Biochemist: The target is the endoribonuclease YbeY from the Patescibacteria group: MKETLSVINKTKSRIPVLPILRIKNDILGPKYSLSIAYVNEKTSRELNKKWRHKDCPTNVLSFSLSKNSGELILAPSVIKKETKKFNKNFRDLLGFLVIHGMLHLKGMSHSSRMERAEQKNDKKYFGGHRRGHPHDESRRGRV

The starting design is an 84-residue minibinder: SSDERLKRKAKAFAKKARRRFERSKAGSPLALAFDIFYWLVADPDGDLTADEARQVLRRAARILRENGKDPRPIDAVLRILEGR

Backbone model:
Amino acid sequence: MKETLSVINKTKSRIPVLPILRIKNDILGPKYSLSIAYVNEKTSRELNKKWRHKDCPTNVLSFSLSKNSGELILAPSVIKKETKKFNKNFRDLLGFLVIHGMLHLKGMSHSSRMERAEQKNDKKYFGGHRRGHPHDESRRGRV
Amino acid sequence: SSDERLKRKAKAFAKKARRRFERSKAGSPLALAFDIFYWLVADPDGDLTADEARQVLRRAARILRENGKDPRPIDAVLRILEGR
């Protein structure tokens, strides 16, 4: 079967290894075509401005492109600035935001159900000694 | 150089495809996809490599197929890039 995950890093940031393919298959299914792009703050801002009408960079943007494909746009520099706010190191926050973005691609909206799904998947894949609650829903990217 | 020529071809294709699909309707999946791809290739902080151009074009071909559109023009560009 052809590849169903594509990752491009257009930044100078080193991106930690994450089990993205396992998480994607679990949340979105093995046939879902997911693309991830790590971008600088300027590109994040321009996409957020054009498609979300919000003129600022953001940590993650989720774009559903078809029933069976979507794109996550992540800004590592923004995410690094938010590590203290979320009480997570960079790897764990990046992993949490990838999960968050995938749940949006699956069609979930911000709700108690989505929060439980986030916590379940975060514990499963990034298992933590920390049990942080989502703090700033407005900064996780919008569909 | 060959890298410059490759970068120009990928950018020209992304721009042409973006323009083609913008007229269909605002917010369409194809218009969105090709706007994203254009911004990936137009990033002012980084050079476009041949591998990155291939990945952007492969993503574009996949999206066209999944939306019932013809990917053959992209496949032709990819054959040229890979034949080098």

Where do they meet?

Structural biologist: The binder's second helix lies against a helical stretch of the target, including Glu46, Leu47, Lys50 and Trp51, and the strand residues Phe63 and Leu65. Its third helix crosses target strands bearing Ile8, Ser35 and Glu71, near Lys10. These structures and all effects on binding are computed predictions, presumably sensible guesses, rather than measurements. Each trial alters the best design so far, which we call the template.

Biochemist: What does F37Y do?

Structural biologist: Predicted binding is much weaker. The binder's Phe37, in helix 2, has no consistent target contact, yet adding a hydroxyl leaves the binder without a reliable placement. The contacts don't explain why.

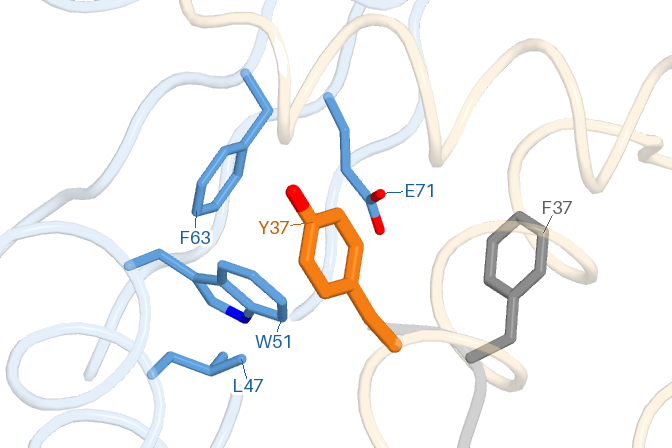
F37Y near target Leu47, Trp51, Phe63 and Glu71, with the old side chain gray, the new one orange and target residues blue. Throughout, dashed lines are the polar contacts of just the one model drawn; only those that persist from model to model count as bonds in the text.

Biochemist: And W39H, in the same helix?

Structural biologist: It outperforms the start in silico and becomes the template. The binder's Trp39 rests against target Thr43 and Glu46. Histidine still touches Thr43 and hydrogen-bonds to Glu46, so a smaller, more polar ring seems to suit these polar neighbours.

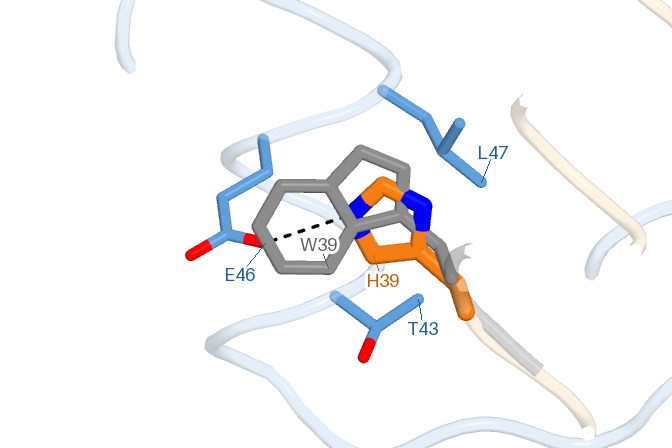
W39H with target Thr43, Glu46 and Leu47.

Biochemist: What about P29A with A31G?

Structural biologist: The pair is predicted to be very harmful. Early in helix 2, the binder's Pro29 sits on target Leu65 and its Ala31 grazes target Trp51; the variant has no dependable docking position. Both substitutions add backbone freedom, which may loosen the helix, but their effects can't be separated.

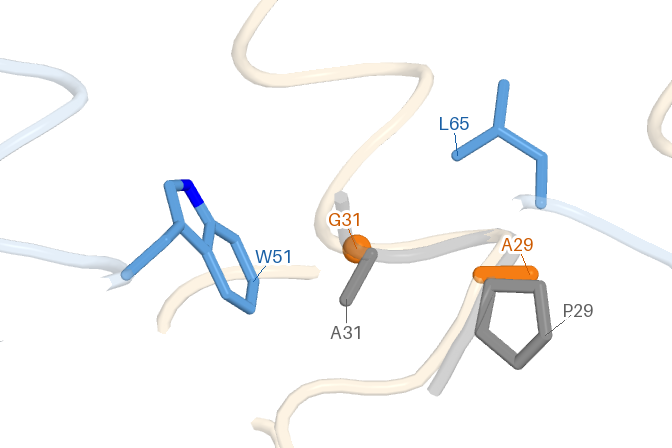
P29A and A31G with target Trp51 and Leu65.

Biochemist: How do R18Q, R59S and N67F fare together?

Structural biologist: They underperform badly in silico, and the binding arrangement becomes uncertain. In the template, Arg18 lies near the like-charged target Lys50, Asn67 brushes target Leu65, and Arg59 hydrogen-bonds to target Ser35 and pairs with target Glu71. Serine lacks arginine's reach and charge, a plausible but unisolated cause.

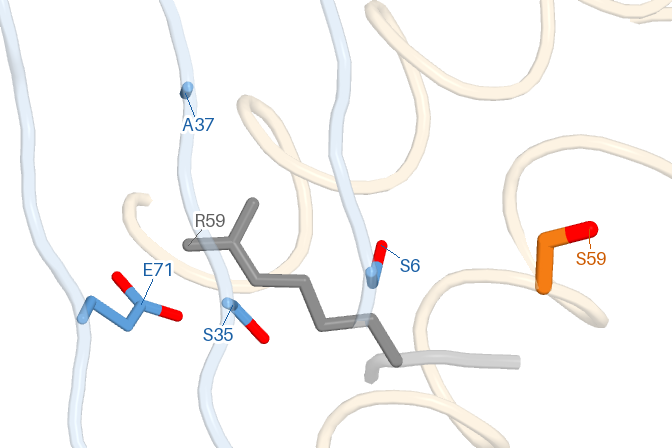
R59S, overlaid on the template's pose, with target Ser6, Ser35, Ala37 and Glu71.

Biochemist: And D45S with R59P?

Structural biologist: Predicted binding is far weaker, with no trustworthy placement. The binder's loop residue Asp45 has no stable partner in this template. Proline cannot supply Arg59's salt bridge to target Glu71 and may also distort helix 3, though the loop substitution could contribute.

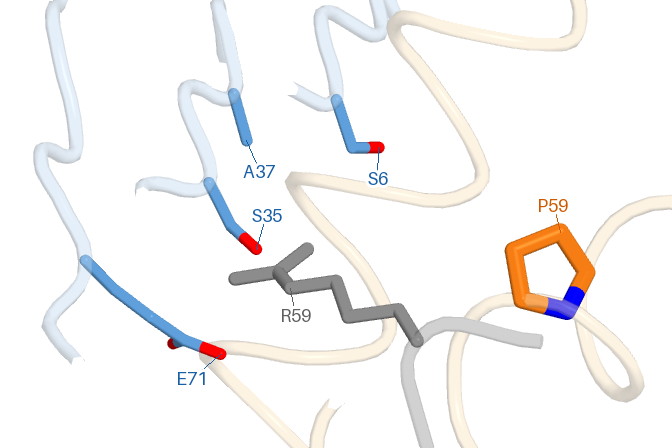
R59P, overlaid on the template's pose, with target Ser6, Ser35, Ala37 and Glu71.

Biochemist: What happens with H39L?

Structural biologist: It is predicted to be harmful, so histidine stays. Leucine touches target Thr43 and Leu47 but cannot hydrogen-bond to Glu46. The added nonpolar contact apparently doesn't repay that loss.

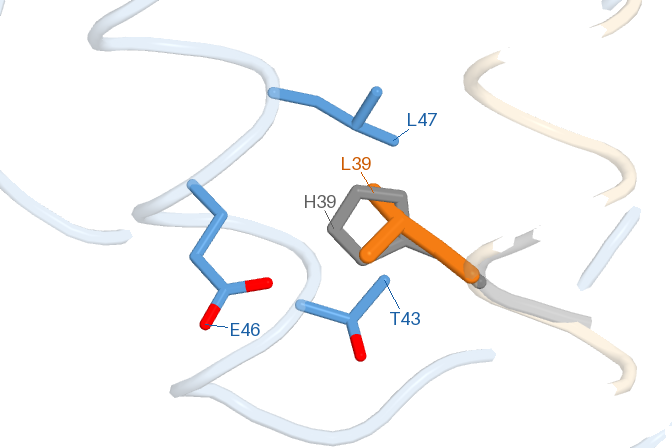
H39L with target Thr43, Glu46 and Leu47.

Biochemist: And L32Q, in helix 2?

Structural biologist: Predicted binding is stronger, and this becomes the template. The binder's Leu32 lies against target Trp51, Phe63 and Leu65. Glutamine keeps the aromatic contacts and drops Leu65, while binder Ile36 loses target Ile73. An amide might tolerate partial exposure better, but the contacts alone don't explain the gain.

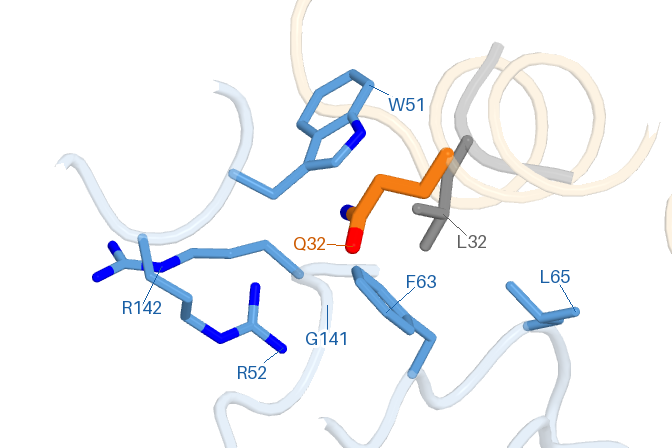
L32Q with target Trp51, Arg52, Phe63 and Leu65.

Biochemist: What does H39L do on this template?

Structural biologist: It underperforms in silico by a wide margin. The binder's His39 now reaches target Leu47 as well as Thr43, so leucine adds no partner and still sacrifices the hydrogen bond to Glu46. That may be why the penalty is larger.

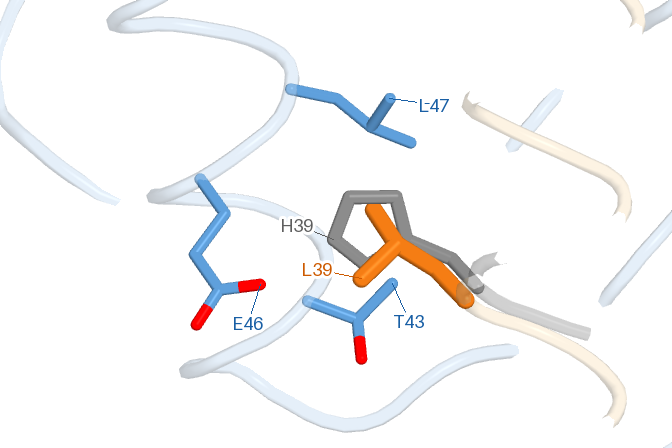
H39L in the Gln32 binder, with target Thr43, Glu46 and Leu47.

Biochemist: How about L48R and I63K?

Structural biologist: Together they are predicted to be very harmful, and no convincing complex emerges. The binder's loop residue Leu48 skims target Lys10, while Ile63, in helix 3, leans on target Leu65. Positive charges beside a lysine and against a nonpolar side chain could each be unfavorable.

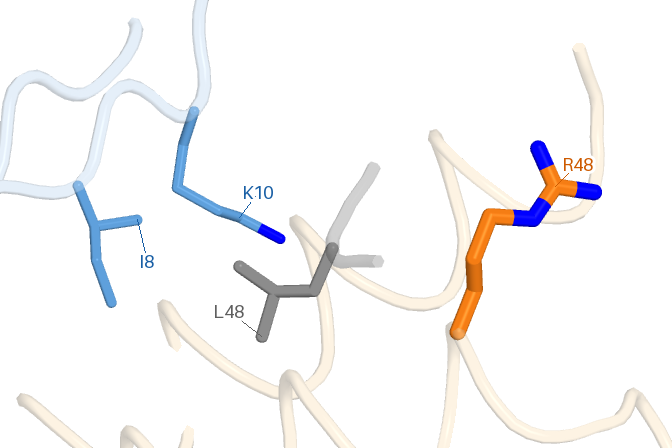
L48R, overlaid on the template's pose, with target Ile8 and Lys10.

Biochemist: And G27V with Q32F?

Structural biologist: Predicted binding is much weaker, with the binder's position unresolved. Its loop residue Gly27 lies at the edge of target Trp51, and its Gln32 meets Trp51 and Phe63. Phenylalanine might crowd those rings, or valine might strain the loop; the trial can't distinguish these.

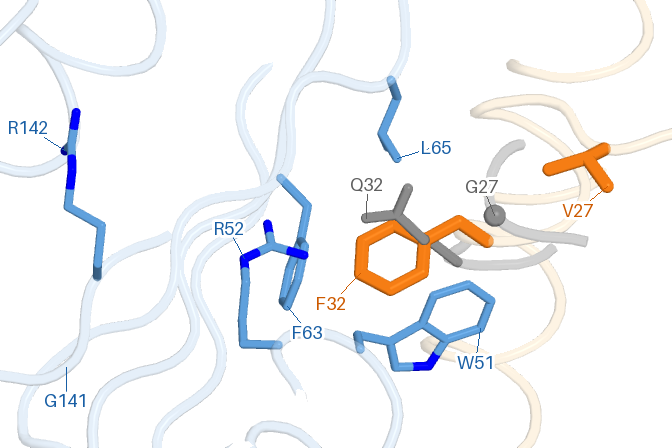
Q32F and G27V with target Trp51, Arg52, Phe63 and Leu65.

Biochemist: What comes of A33L and I36E?

Structural biologist: They underperform severely in silico, leaving no reliable bound structure. In helix 2, the binder's Ala33 sits against target Leu65, and its Ile36 against target Leu47, Phe63 and Glu71. Glutamate would bring charge into a largely nonpolar patch beside another acid, and leucine may be too bulky for alanine's place.

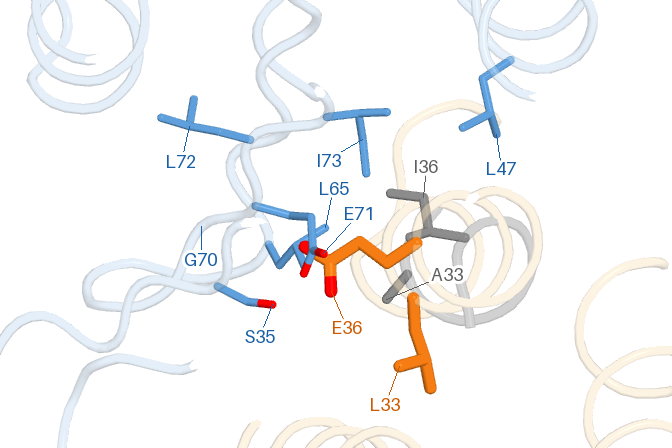
I36E and A33L, overlaid on the template's pose, with target Leu47, Leu65, Glu71 and Ile73.

Biochemist: And I63V with N67H, in helix 3?

Structural biologist: Predicted binding is much stronger, and both enter the template. Valine preserves isoleucine's contact with target Leu65. The binder's Asn67 only grazes target Leu65 and Ser66, whereas histidine hydrogen-bonds to the Leu65 backbone. Elsewhere, binder Gln55 gains a hydrogen bond to target Ser6, and binder Glu52 and Glu66 settle against target Ile8 and Ser66, respectively. The whole helix seems better seated, though neither substitution can be credited alone.

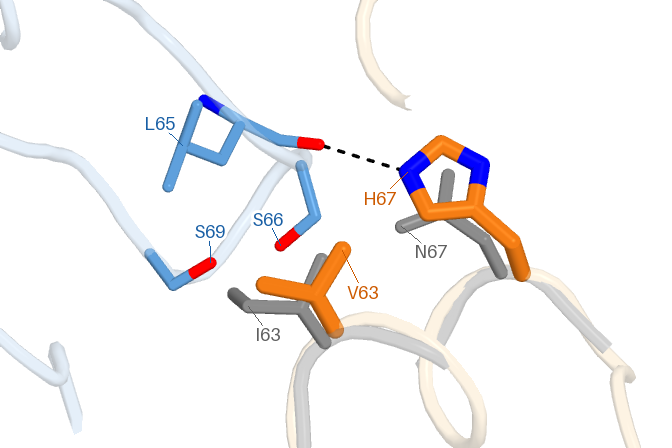
I63V and N67H with target Leu65, Ser66 and Ser69.

Biochemist: What about D35E, L40D and E52V?

Structural biologist: The combination is predicted to be very harmful. At binder position 35, glutamate keeps the salt bridge to target Lys50 and reaches Leu47, but loses aspartate's contact and hydrogen bond with Trp51. The binder's Leu40 touches target Ala37 and bonds through its backbone to Lys10; aspartate instead meets target Ile8 and approaches the like-charged Glu71. Binder Val52 keeps the Ile8 contact but cannot pair with Lys10. Among other shifts, binder His39 loses its bond to target Glu46, so several causes are plausible.

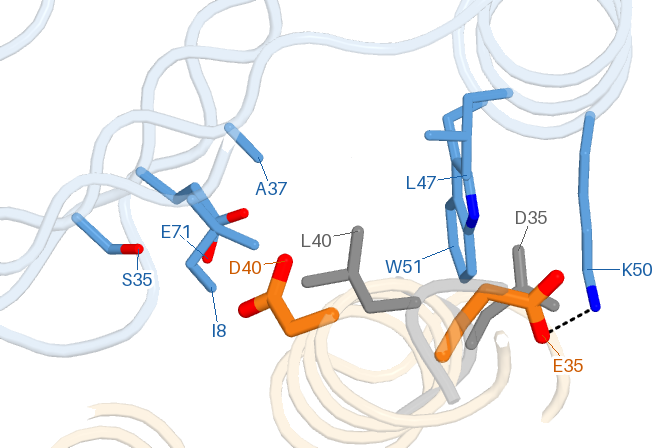
L40D and D35E with target Ile8, Ala37, Lys50, Trp51 and Glu71.

Biochemist: How do E22L, A31K and I36V compare with the template?

Structural biologist: They underperform it in silico. In helix 1, binder position 22 trades a salt bridge with target Lys50 for packing against Lys50 and Trp51. Binder Lys31 engages Trp51 more than alanine does, and Val36 retains isoleucine's target partners, Phe63 and Glu71. Some contacts appear elsewhere, but the salt bridges from binder Asp35 and Glu52 vanish. Lost charge pairing may outweigh the added packing.

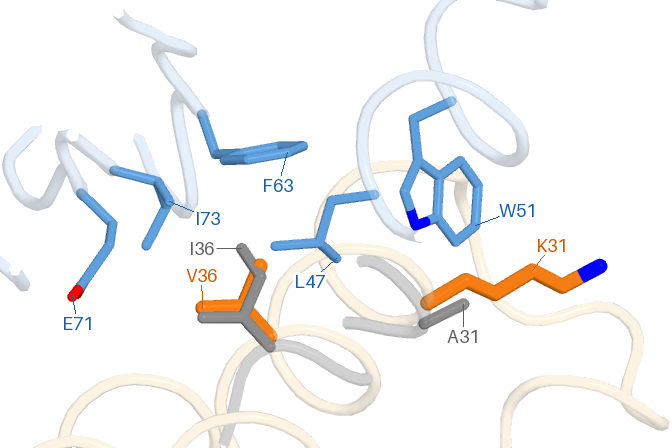
I36V and A31K with target Leu47, Trp51, Phe63 and Glu71.

Biochemist: And I36V with E52Y?

Structural biologist: Predicted binding is weaker. Binder Val36 again keeps the same partners, and Tyr52 still touches target Ile8 but gives up the salt bridge to Lys10. Binder Pro29 and Leu40 also slip off target Leu65 and Ala37, while binder Phe37 reaches Leu65. The missing charge may matter, but valine isn't cleared.

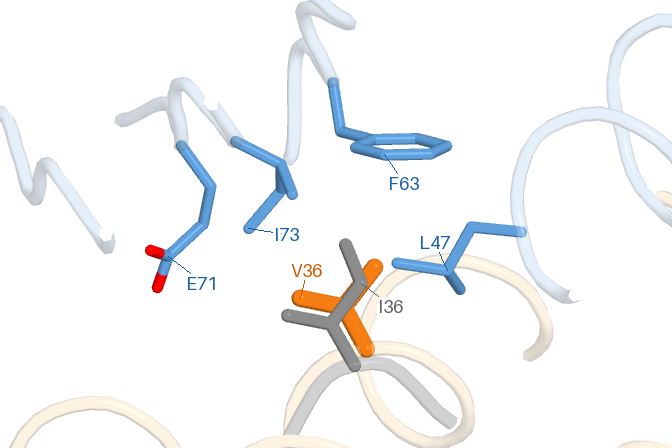
I36V with target Leu47, Phe63, Glu71 and Ile73.

Biochemist: What do Q32L and H39Q give?

Structural biologist: Much weaker predicted binding. Binder Leu32 regains target Leu65, while Gln39 hydrogen-bonds to target Glu46 but lacks histidine's packing against Thr43 and Leu47. The binder shifts, losing contacts from its Pro29, Leu40 and Asp45. The hydrogen bond alone may be insufficient at position 39, although this trial also reverses a favorable substitution.

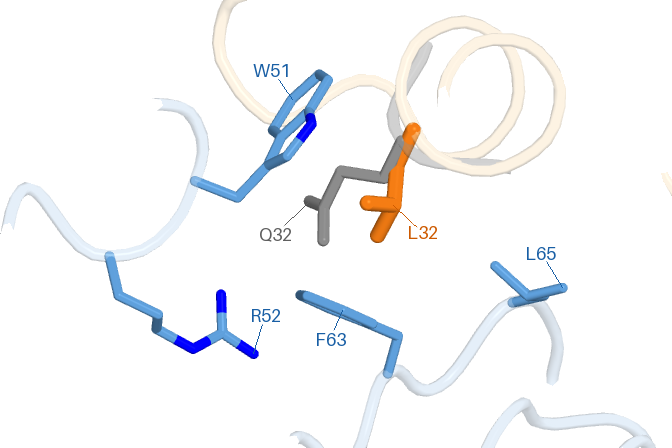
Q32L with target Trp51, Arg52, Phe63 and Leu65.

Biochemist: And G46S, E52D and I80A?

Structural biologist: Together they are predicted to be helpful, and all are kept. The binder's loop residue Gly46 has no lasting contact, whereas serine rests on target Lys10 and hydrogen-bonds to its backbone. The shorter binder Asp52 preserves both the contact with target Ile8 and the salt bridge to Lys10. Position 80, in helix 4, has no regular target partner before or after. Binder Asp45 loses a salt bridge to target Lys42, and binder Asp47 a backbone bond to Lys10. The new hold on Lys10 may more than compensate, but no substitution is isolated.

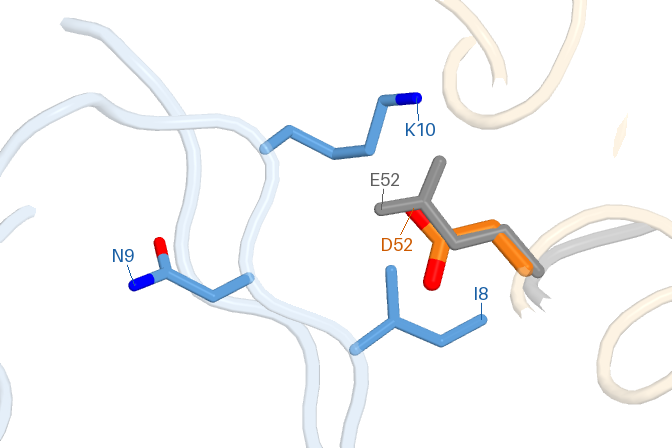
E52D with target Ile8, Asn9 and Lys10.

Biochemist: Which design is best overall?

Structural biologist: That one, which far outperforms the start in silico and has a confidently predicted interface. It carries L32Q, W39H, G46S, E52D, I63V, N67H and I80A: SSDERLKRKAKAFAKKARRRFERSKAGSPLAQAFDIFYHLVADPDSDLTADDARQVLRRAARVLREHGKDPRPIDAVLRALEGR

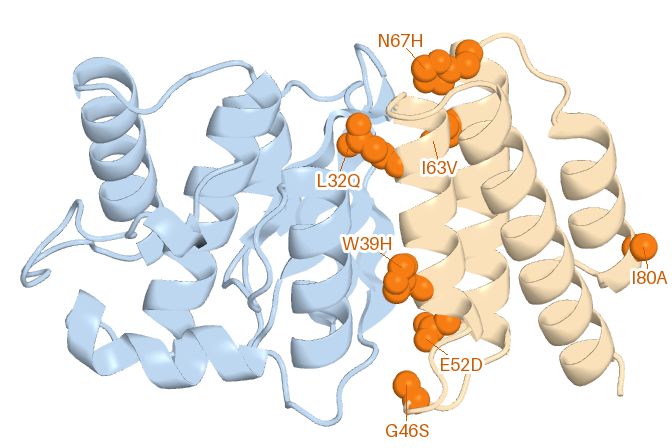
The final complex, with the target pale blue, the binder pale orange and side chains that differ from the start as orange spheres.

Biochemist: So what does this target want from a binder?

Structural biologist: The predictions favor a compact nonpolar centre bordered by polar partners. In the binder, that centre has Pro29, Ala33 and Val63 around target Leu65, Ile36 against target Leu47 and Phe63, and Leu40 on target Ala37. The clearest preferences, from single substitutions, are glutamine over leucine at binder position 32, beside target Trp51 and Phe63, and histidine at 39, where it both packs and hydrogen-bonds to target Glu46.

Combined substitutions give more tentative support to acids at binder positions 22 and 35 for target Lys50, an acid at 52 for target Lys10, and arginine at 59 for target Glu71. The favored design also reaches the target's backbone with polar side chains, its Ser46 and His67.

The predictions disfavor tyrosine at binder position 37 and leucine at 39. With less certainty, they argue against charges at 36, 40 or 63, extra bulk at 32 or 33, and substitutions likely to unsettle the two contacting helices.